# Replacements in a minibinder against a bacterial HTH arsR-type protein

The target is a bacterial HTH arsR-type domain-containing protein.

Target sequence: MYIKGKLMKEFIKVTKALSDPARVKIIKMLQHKKMCVCELREILQINQPSVSKHLKILENAGLVYSAKDGLWVNYQLTDGSSSPYAASFLGNLRHWLSDDPEIATMIFKLPEIRREDICKI

Starting binder: SNETVEEVAERSANRVAEEFMKGKPDKYKLIPLELYRMMLQWMAKNGATKEEILETEEEFFELIKEIVN

Modelled complex:
């Protein structure tokens, strides 16, 4: 059964989280691989506290989560199991900006990032 | 009217998009419009009434003015 107030509350949270170009770029990168904060910083060219703040906002909206892998903390997209419609939203997010030149250039850089070279433990 | 809920939802999504496109927003500002369309499609498939769709449109205009502009 659909509940309008709950749907609208989640919609507002997701919409606010995605209303910032840096956070949209983070989502687009995480569609391709798991990434740590410093890898995201290197591509986005903003300071690490700002990246961490963006990731918290995305996490609070249910769009990403983190997990430890040894000394690394990796971020990745959620599968949308947190709500009855999150999977549909996340699936459709893959279509947006997929042909955009700025996003394509950013994605092209992902294989060149070597976390061992740029991320100091 | 004789419109289905799905037709009301589509008309609302088109009306909202038409209004926002008057300002020629950049590509990042279009994401709220895409999310709105997706929400209305989900509502229509999941038992929302025509009245609920139209009420949501009012709420969306207020929200989006704060986010996009």

Every structure and every verdict on binding here comes from computation, not measurement.

## Ile67 to Asn

Ile67, in the binder's third helix, rests against target Thr15 and Lys16. In the computational screen, changing it to Asn is predicted to weaken binding. Asn67 only grazes target Ser19, so the polar amide probably gives up useful nonpolar packing. The starting design remains the reference, meaning the best design so far.

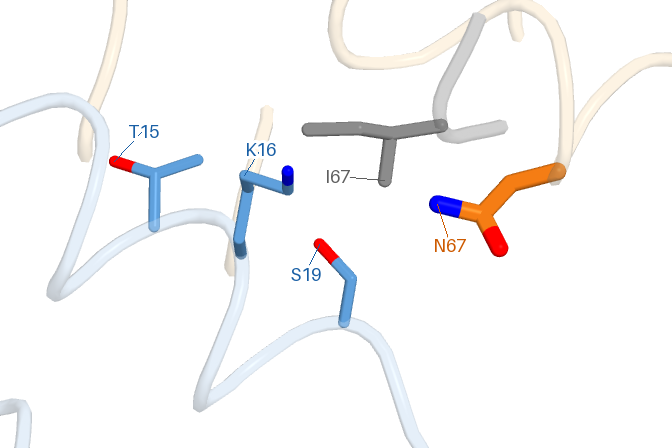
Ile67 to Asn near target Thr15, Lys16 and Ser19, with the old side chain gray, the new one orange and target residues blue. Here and below, any dashes link polar atoms that lie close in one sampled model; the text counts only contacts that most of the models share.

## Met39 to Trp

Binder Met39, in helix 2, sits on target Leu7, Met8 and Phe11. The predicted outcome of Trp here is a more stable complex. Trp39 keeps those partners and also reaches target Tyr2 and Tyr85, suggesting that the broad indole fills this hydrophobic patch more completely. Although binder Glu59 loses its salt bridge to target Lys4, this mutant becomes the reference.

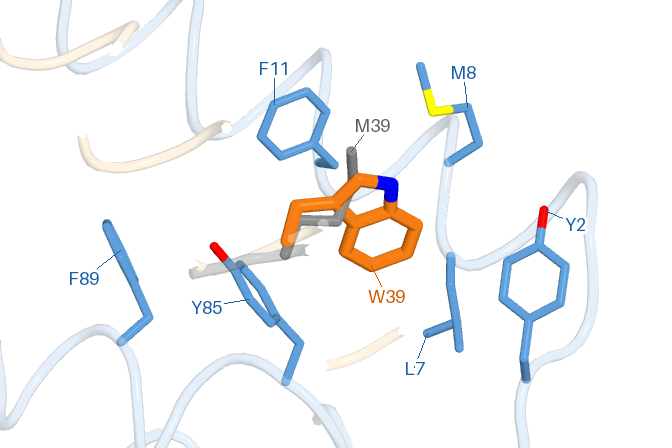
Met39 to Trp among target Tyr2, Leu7, Met8, Phe11 and Tyr85.

## Tyr36 to Phe and Glu59 to Ile

Binder Tyr36 in helix 2 touches target Phe11, and Glu59 in helix 3 touches target Met8. Placed in the reference, the two replacements seem favorable to predicted binding. Phe36 adds target Thr15, while Ile59 stays on target Met8. Shedding a hydroxyl and a charge may make these side chains easier to bury, but neither replacement can be credited separately. Both carry forward.

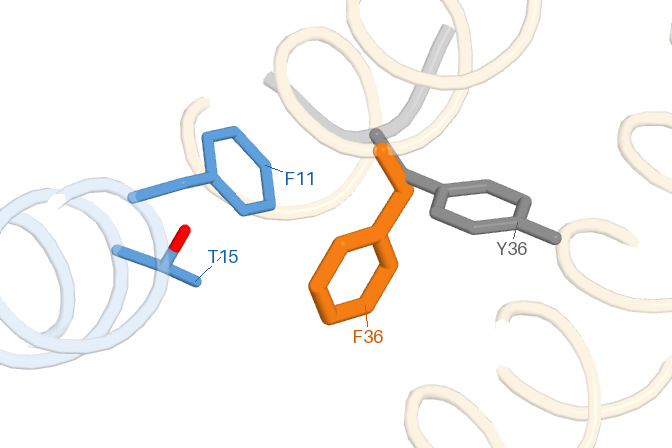
Tyr36 to Phe beside target Phe11 and Thr15.

## Trp42 to Phe

Binder Trp42, in helix 2, spans target Tyr2, Leu7, Pro84 and Tyr85. Relative to the reference, Phe weakens the modelled association. The smaller ring loses target Tyr2 while keeping the others. That reduced reach may be the cost in this background, and Trp42 stays.

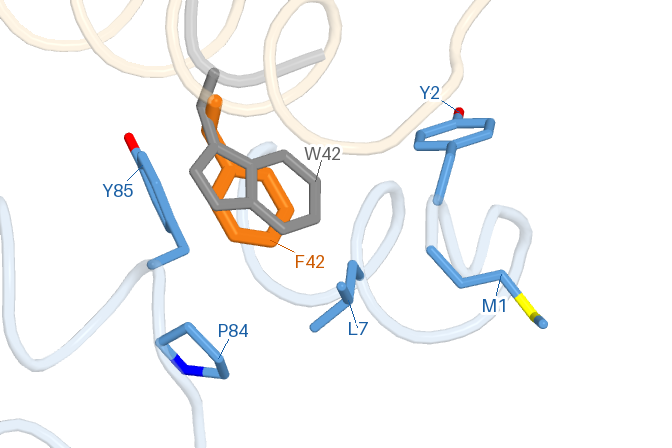
Trp42 to Phe with target Tyr2, Leu7, Pro84 and Tyr85.

## Glu34 to Asp

Binder Glu34, in helix 2, lies against target Trp96. With Asp there, the design is predicted to be a poorer binder than the reference. Asp34 has the same charge but hardly reaches the ring, so the extra methylene of Glu probably matters for packing.

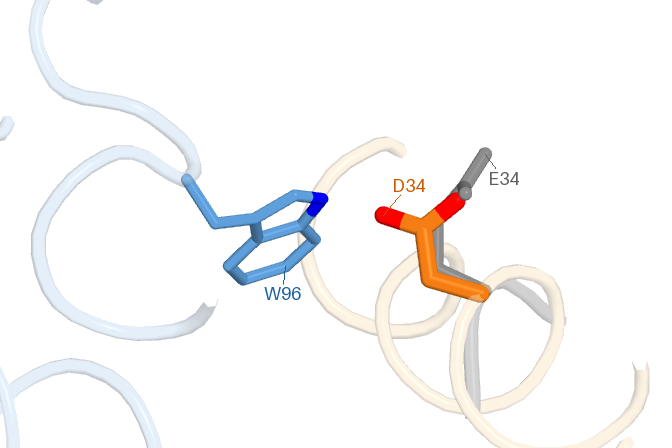
Glu34 to Asp next to target Trp96.

## Asn14 to Glu and Trp42 to Phe

Binder Asn14, in helix 1, has no lasting target contact, whereas Trp42 covers target Tyr2, Leu7, Pro84 and Tyr85. The model suggests that this pair hinders recognition. Glu14 stays off the target, and Phe42 retains only target Leu7. The result resembles that of Phe42 alone, with no sign that Glu14 compensates.

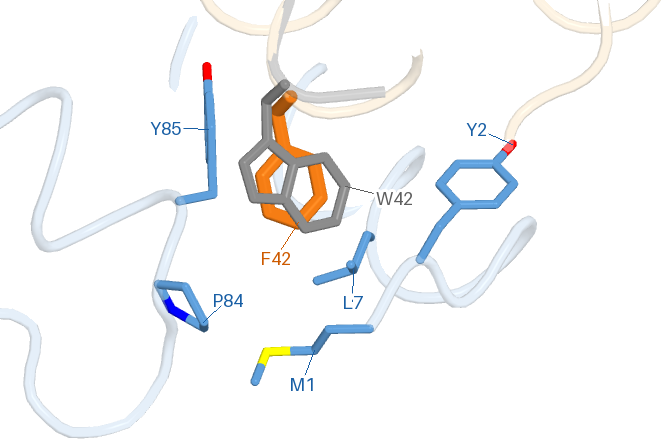
Trp42 to Phe near target Met1, Tyr2, Leu7, Pro84 and Tyr85.

## Trp42 to Thr and Ile67 to Asn

This mutant alters binder Trp42, on the patch around target Leu7 and Tyr85, and Ile67, which in the current reference touches target Ser19. The screen predicts much weaker binding. Thr42 has no stable partner, Asn67 makes a backbone hydrogen bond with target Lys16, and the binder shifts, bringing its Phe20 onto target Thr15, Lys16 and Ser19. Losing the aromatic ring plausibly removes an anchor, though Asn67 is also unfavorable alone in the starting design.

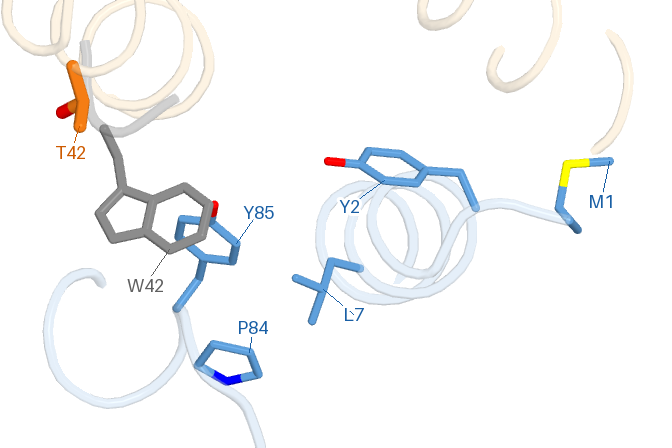
Trp42 to Thr with target Tyr2, Leu7, Pro84 and Tyr85.

## Ile31 to Trp and Pro32 to Tyr

In helix 2, binder Ile31 nestles among target Leu18, Val24, Leu93 and Trp96, while its neighbor Pro32 meets target Ser19. The computed outcome is a strongly destabilized complex. Trp31 trades target Val24 and Leu93 for Phe89, and Tyr32 hydrogen bonds to the backbone of target Thr15 and Ser19. The two large rings may fit poorly where compact residues sat, despite the new bonds, but their effects cannot be separated.

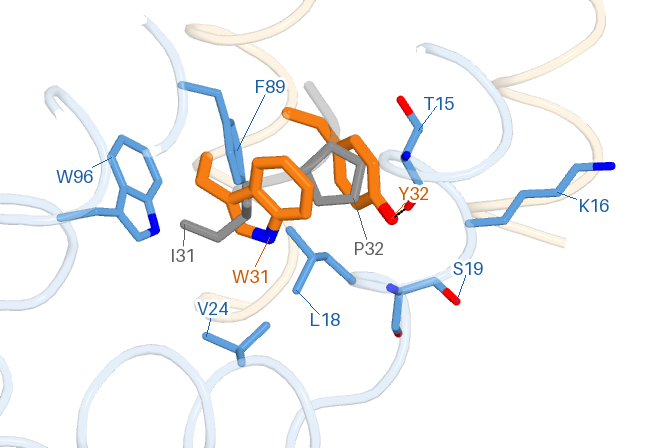
Ile31 to Trp and Pro32 to Tyr among target Thr15, Leu18, Ser19, Val24, Phe89 and Trp96.

## Lys29 to Ile and Glu52 to Leu

Binder Lys29 in helix 2 hydrogen bonds to the backbone of target Ser19, and Glu52 in helix 3 leans on target Tyr2. Together, the replacements seem inconsequential for predicted binding. Ile29 leaves the target, while Leu52 settles against target Ile3 and Lys4. Gains and losses may cancel, or both sites may matter little. Neither replacement is kept.

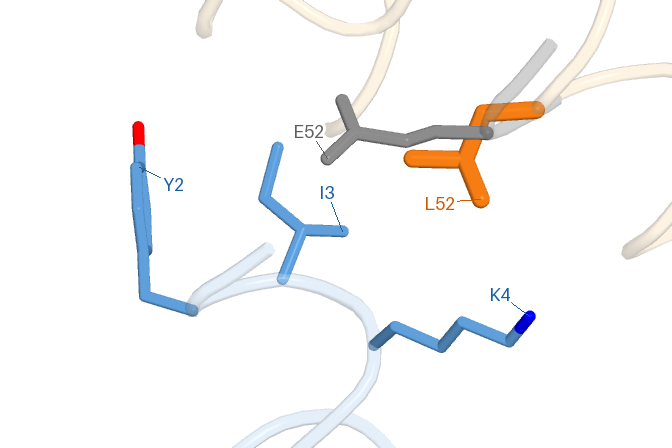
Glu52 to Leu beside target Tyr2, Ile3 and Lys4.

## Trp42 to Phe and Glu66 to Asp

Binder Glu66, in helix 3, forms a salt bridge with target Lys16, while Trp42 occupies the patch around target Leu7. Compared with the reference, this pair is expected to loosen the association. Phe42 touches only target Leu7, and Asp66 loses the bridge, probably because it is too short. Since Phe42 alone is already unfavorable, the value of that bridge is unclear.

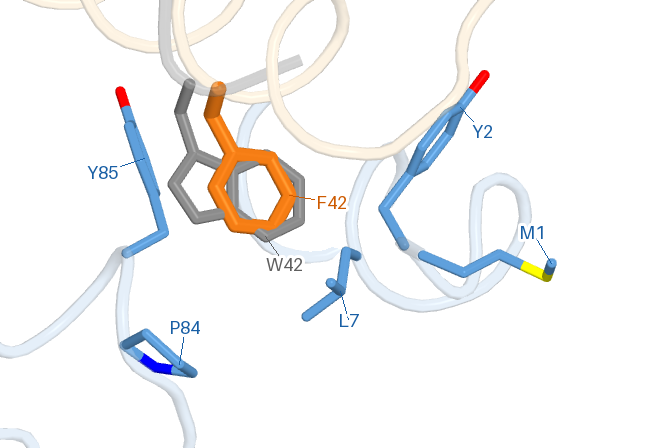
Trp42 to Phe alongside target Tyr2, Leu7, Pro84 and Tyr85.

## Ile31 to Val and Phe36 to Asp

Binder Ile31 contacts target Leu18, Val24, Leu93 and Trp96, and binder Phe36 contacts target Phe11 and Thr15. These replacements are predicted to make a far poorer binder. The model cannot place this mutant reliably, so there are no new contacts to interpret. A carboxylate on a hydrophobic surface is a plausible cause, although the shorter Val31 could contribute.

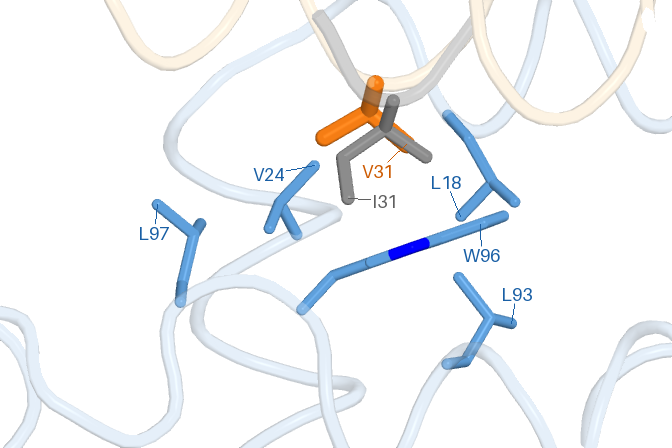
Ile31 to Val, overlaid on the reference pose, with target Leu18, Val24, Leu93 and Trp96.

## Leu35 to Met

Binder Leu35, in helix 2, lies against target Phe11, Phe89 and Trp96. The model suggests that Met leaves recognition about the same. Met35 exchanges target Trp96 for Val14 and Thr15, so the site appears to accept either of these similarly sized hydrophobic residues. The reference keeps Leu35.

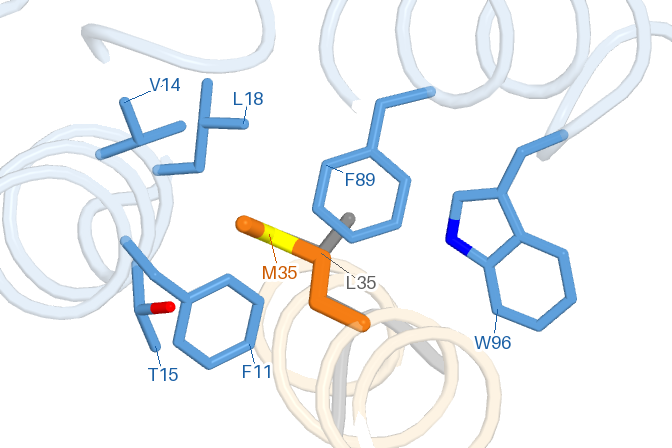
Leu35 to Met among target Phe11, Val14, Thr15, Phe89 and Trp96.

## Met38 to Ile

Binder Met38, also in helix 2, fits against target Phe89, Asn92 and Trp96. In the screen, Ile is predicted to weaken binding. Ile38 touches the same residues, so its contacts do not explain the result. Perhaps flexible, unbranched Met follows this surface better than a beta-branched side chain.

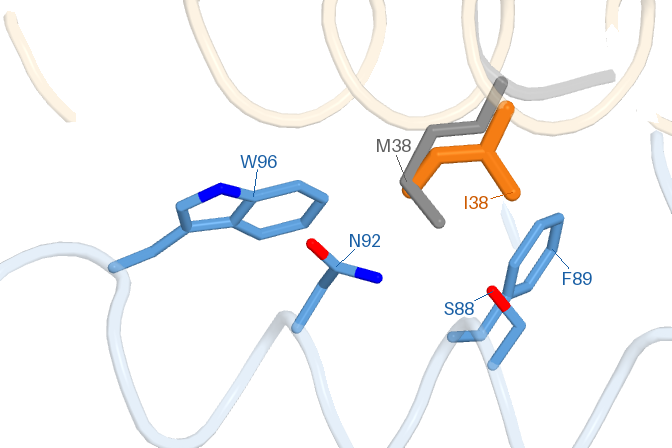
Met38 to Ile with target Ser88, Phe89, Asn92 and Trp96.

## Met38 to Gln

Here the same Met38, on target Phe89, Asn92 and Trp96, becomes a polar residue of similar length. The predicted outcome is a less stable complex. Gln38 hydrogen bonds to target Asn92 and touches target Tyr85, but leaves both of the original rings. Taken with Ile38, this suggests that the site needs both the shape and the nonpolar character of Met.

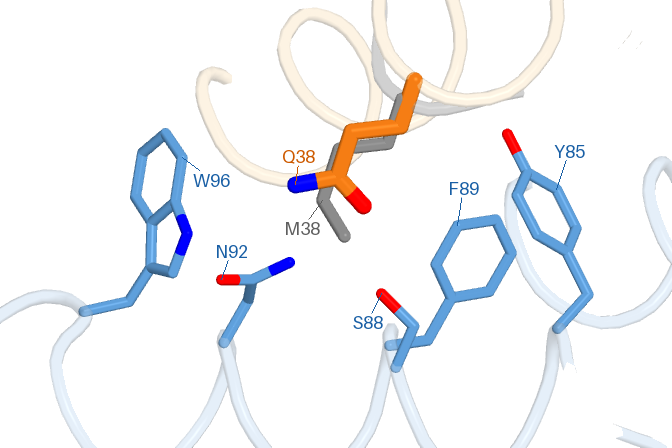
Met38 to Gln near target Tyr85, Phe89, Asn92 and Trp96.

## Trp42 to Phe and Val68 to Phe

Binder Trp42 rests on target Tyr2, Leu7, Pro84 and Tyr85, while Val68, near the end of binder helix 3, has no persistent target contact. In the reference, this combination seems favorable to predicted binding, and both replacements carry forward.

Phe42 again loses target Tyr2, and Phe68 makes no regular contact either. Elsewhere, binder Phe60 gains target Ile12 and binder Leu63 gains target Thr15. Comparison with Phe42 alone points to Phe68 as the difference. It might adjust how helix 3 sits, but its own contacts offer no explanation, and it is untested alongside Trp42.

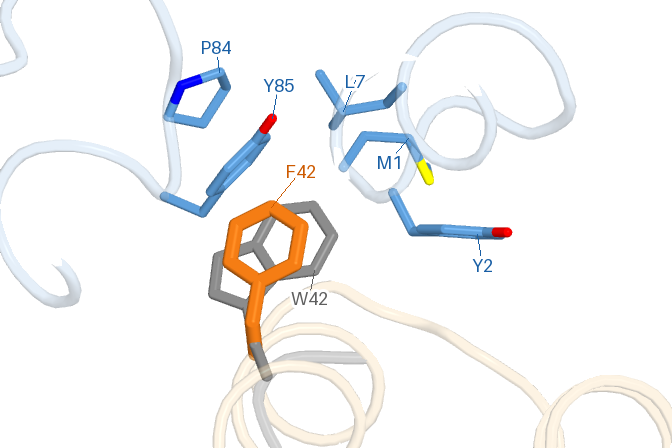
Trp42 to Phe beside target Tyr2, Leu7, Pro84 and Tyr85.

## Val8 to Leu and Ala13 to Phe

Binder Val8 and Ala13 belong to helix 1, and neither engages the target. Relative to the new reference, enlarging both weakens the computed association. Leu8 and Phe13 also stay off the target, so direct contacts give no reason. The added bulk may disturb packing between the binder's own helices.

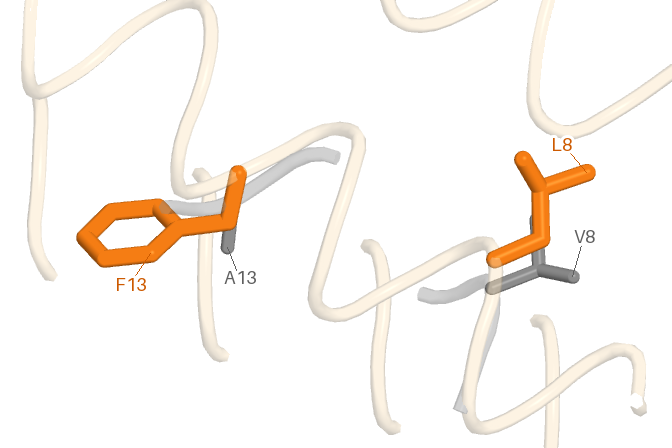
Val8 to Leu and Ala13 to Phe, with no target residue close enough to draw.

## Lys24 to Asp

Binder Lys24 sits in a loop without a consistent target partner. Asp is predicted to make the design a poorer binder. Asp24 has no partner either, leaving the cause uncertain. One possibility is longer-range repulsion, since nearby binder Lys27 pairs with the acidic target residues Asp100 and Glu102.

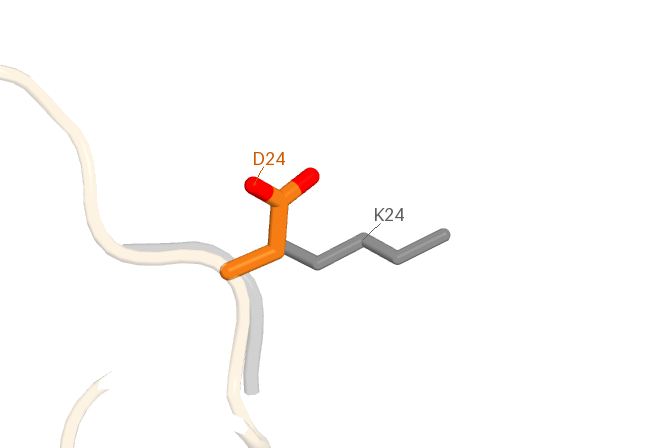
Lys24 to Asp, with no target residue near enough to show.

## Trp39 to Met and Phe42 to Trp

This mutant restores two starting residues. Binder Trp39 touches target Leu7, Met8, Phe11, Tyr85 and Phe89, and binder Phe42 touches target Leu7, Pro84 and Tyr85. The model suggests that reverting both hinders recognition. Met39 loses target Phe89, and Trp42 exchanges target Tyr85 for Met1. This agrees with the earlier preference for Trp39, though the pair isolates neither position.

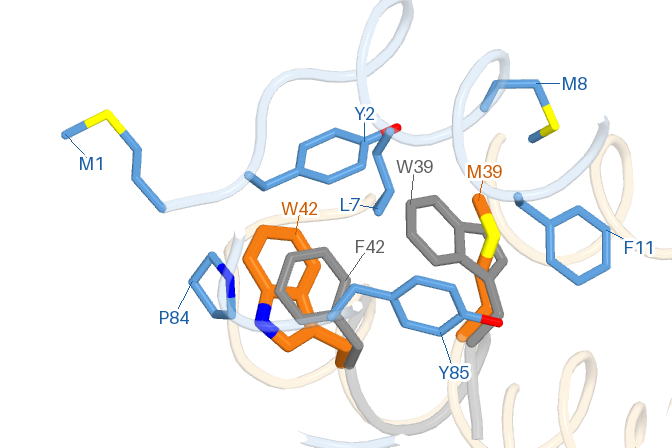
Trp39 to Met and Phe42 to Trp among target Met1, Leu7, Met8, Phe11, Pro84 and Tyr85.

## Asn14 to Glu and Gly23 to Gln

Binder Asn14 and Gly23, both in helix 1, make no sustained contact with the target. The screen predicts essentially unchanged binding. Glu14 and Gln23 remain outside the interface, which probably explains the tolerance, and neither is adopted.

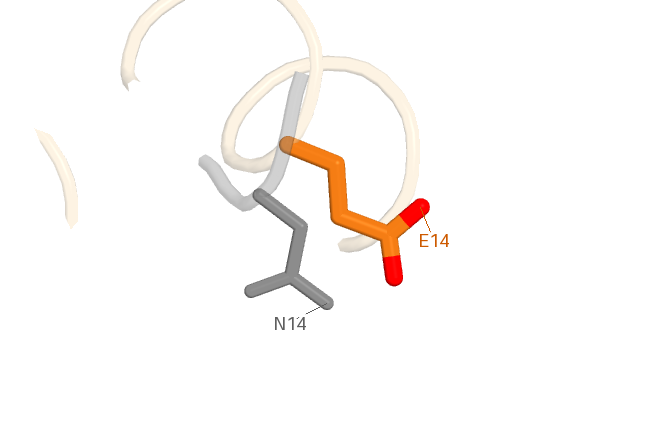
Asn14 to Glu, with no target residue within drawing range.

## The resulting design

The best design carries Tyr36 to Phe, Met39 to Trp, Trp42 to Phe, Glu59 to Ile and Val68 to Phe. It is predicted to bind far better than the start, with a confidently modelled interface.

Final binder: SNETVEEVAERSANRVAEEFMKGKPDKYKLIPLELFRMWLQFMAKNGATKEEILETEEIFFELIKEIFN

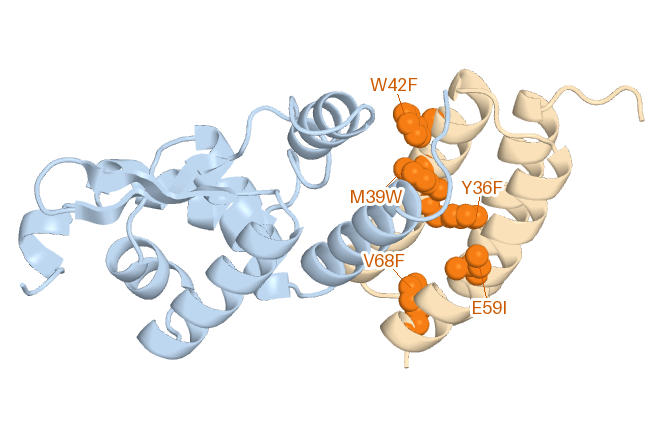
The whole final complex, with the target pale blue, the binder pale orange and side chains that differ from the start as orange spheres.

## What the predictions favor against this target

The predictions favor a largely hydrophobic face on binder helix 2. Trp suits position 39, spanning the target surface from Leu7 and Phe11 to Tyr85 and Phe89. Position 38 prefers Met to Ile or Gln, position 35 accepts Leu or Met, and position 34 benefits from the reach of Glu toward target Trp96. Position 42 appears to need an aromatic ring, with Phe coming out ahead only when accompanied by Phe68. Evidence from paired replacements also supports Ile31, Pro32, Phe36 and, in helix 3, Ile59.

Around that core, binder Phe60, Leu63 and Ile67 lay nonpolar side chains along the target helix from Met8 to Ser19. At the edges, binder Lys27 pairs with target Asp100 and Glu102, and binder Tyr28 hydrogen bonds to target Glu102, though neither binder position is tested by replacement.

The predictions argue against Asn at 67, Asp at 24, and combinations that put Thr at 42, Asp at 36, large rings at 31 and 32, or extra bulk at 8 and 13. They repeatedly favor keeping well-fitted nonpolar packing over trading it for a new hydrogen bond.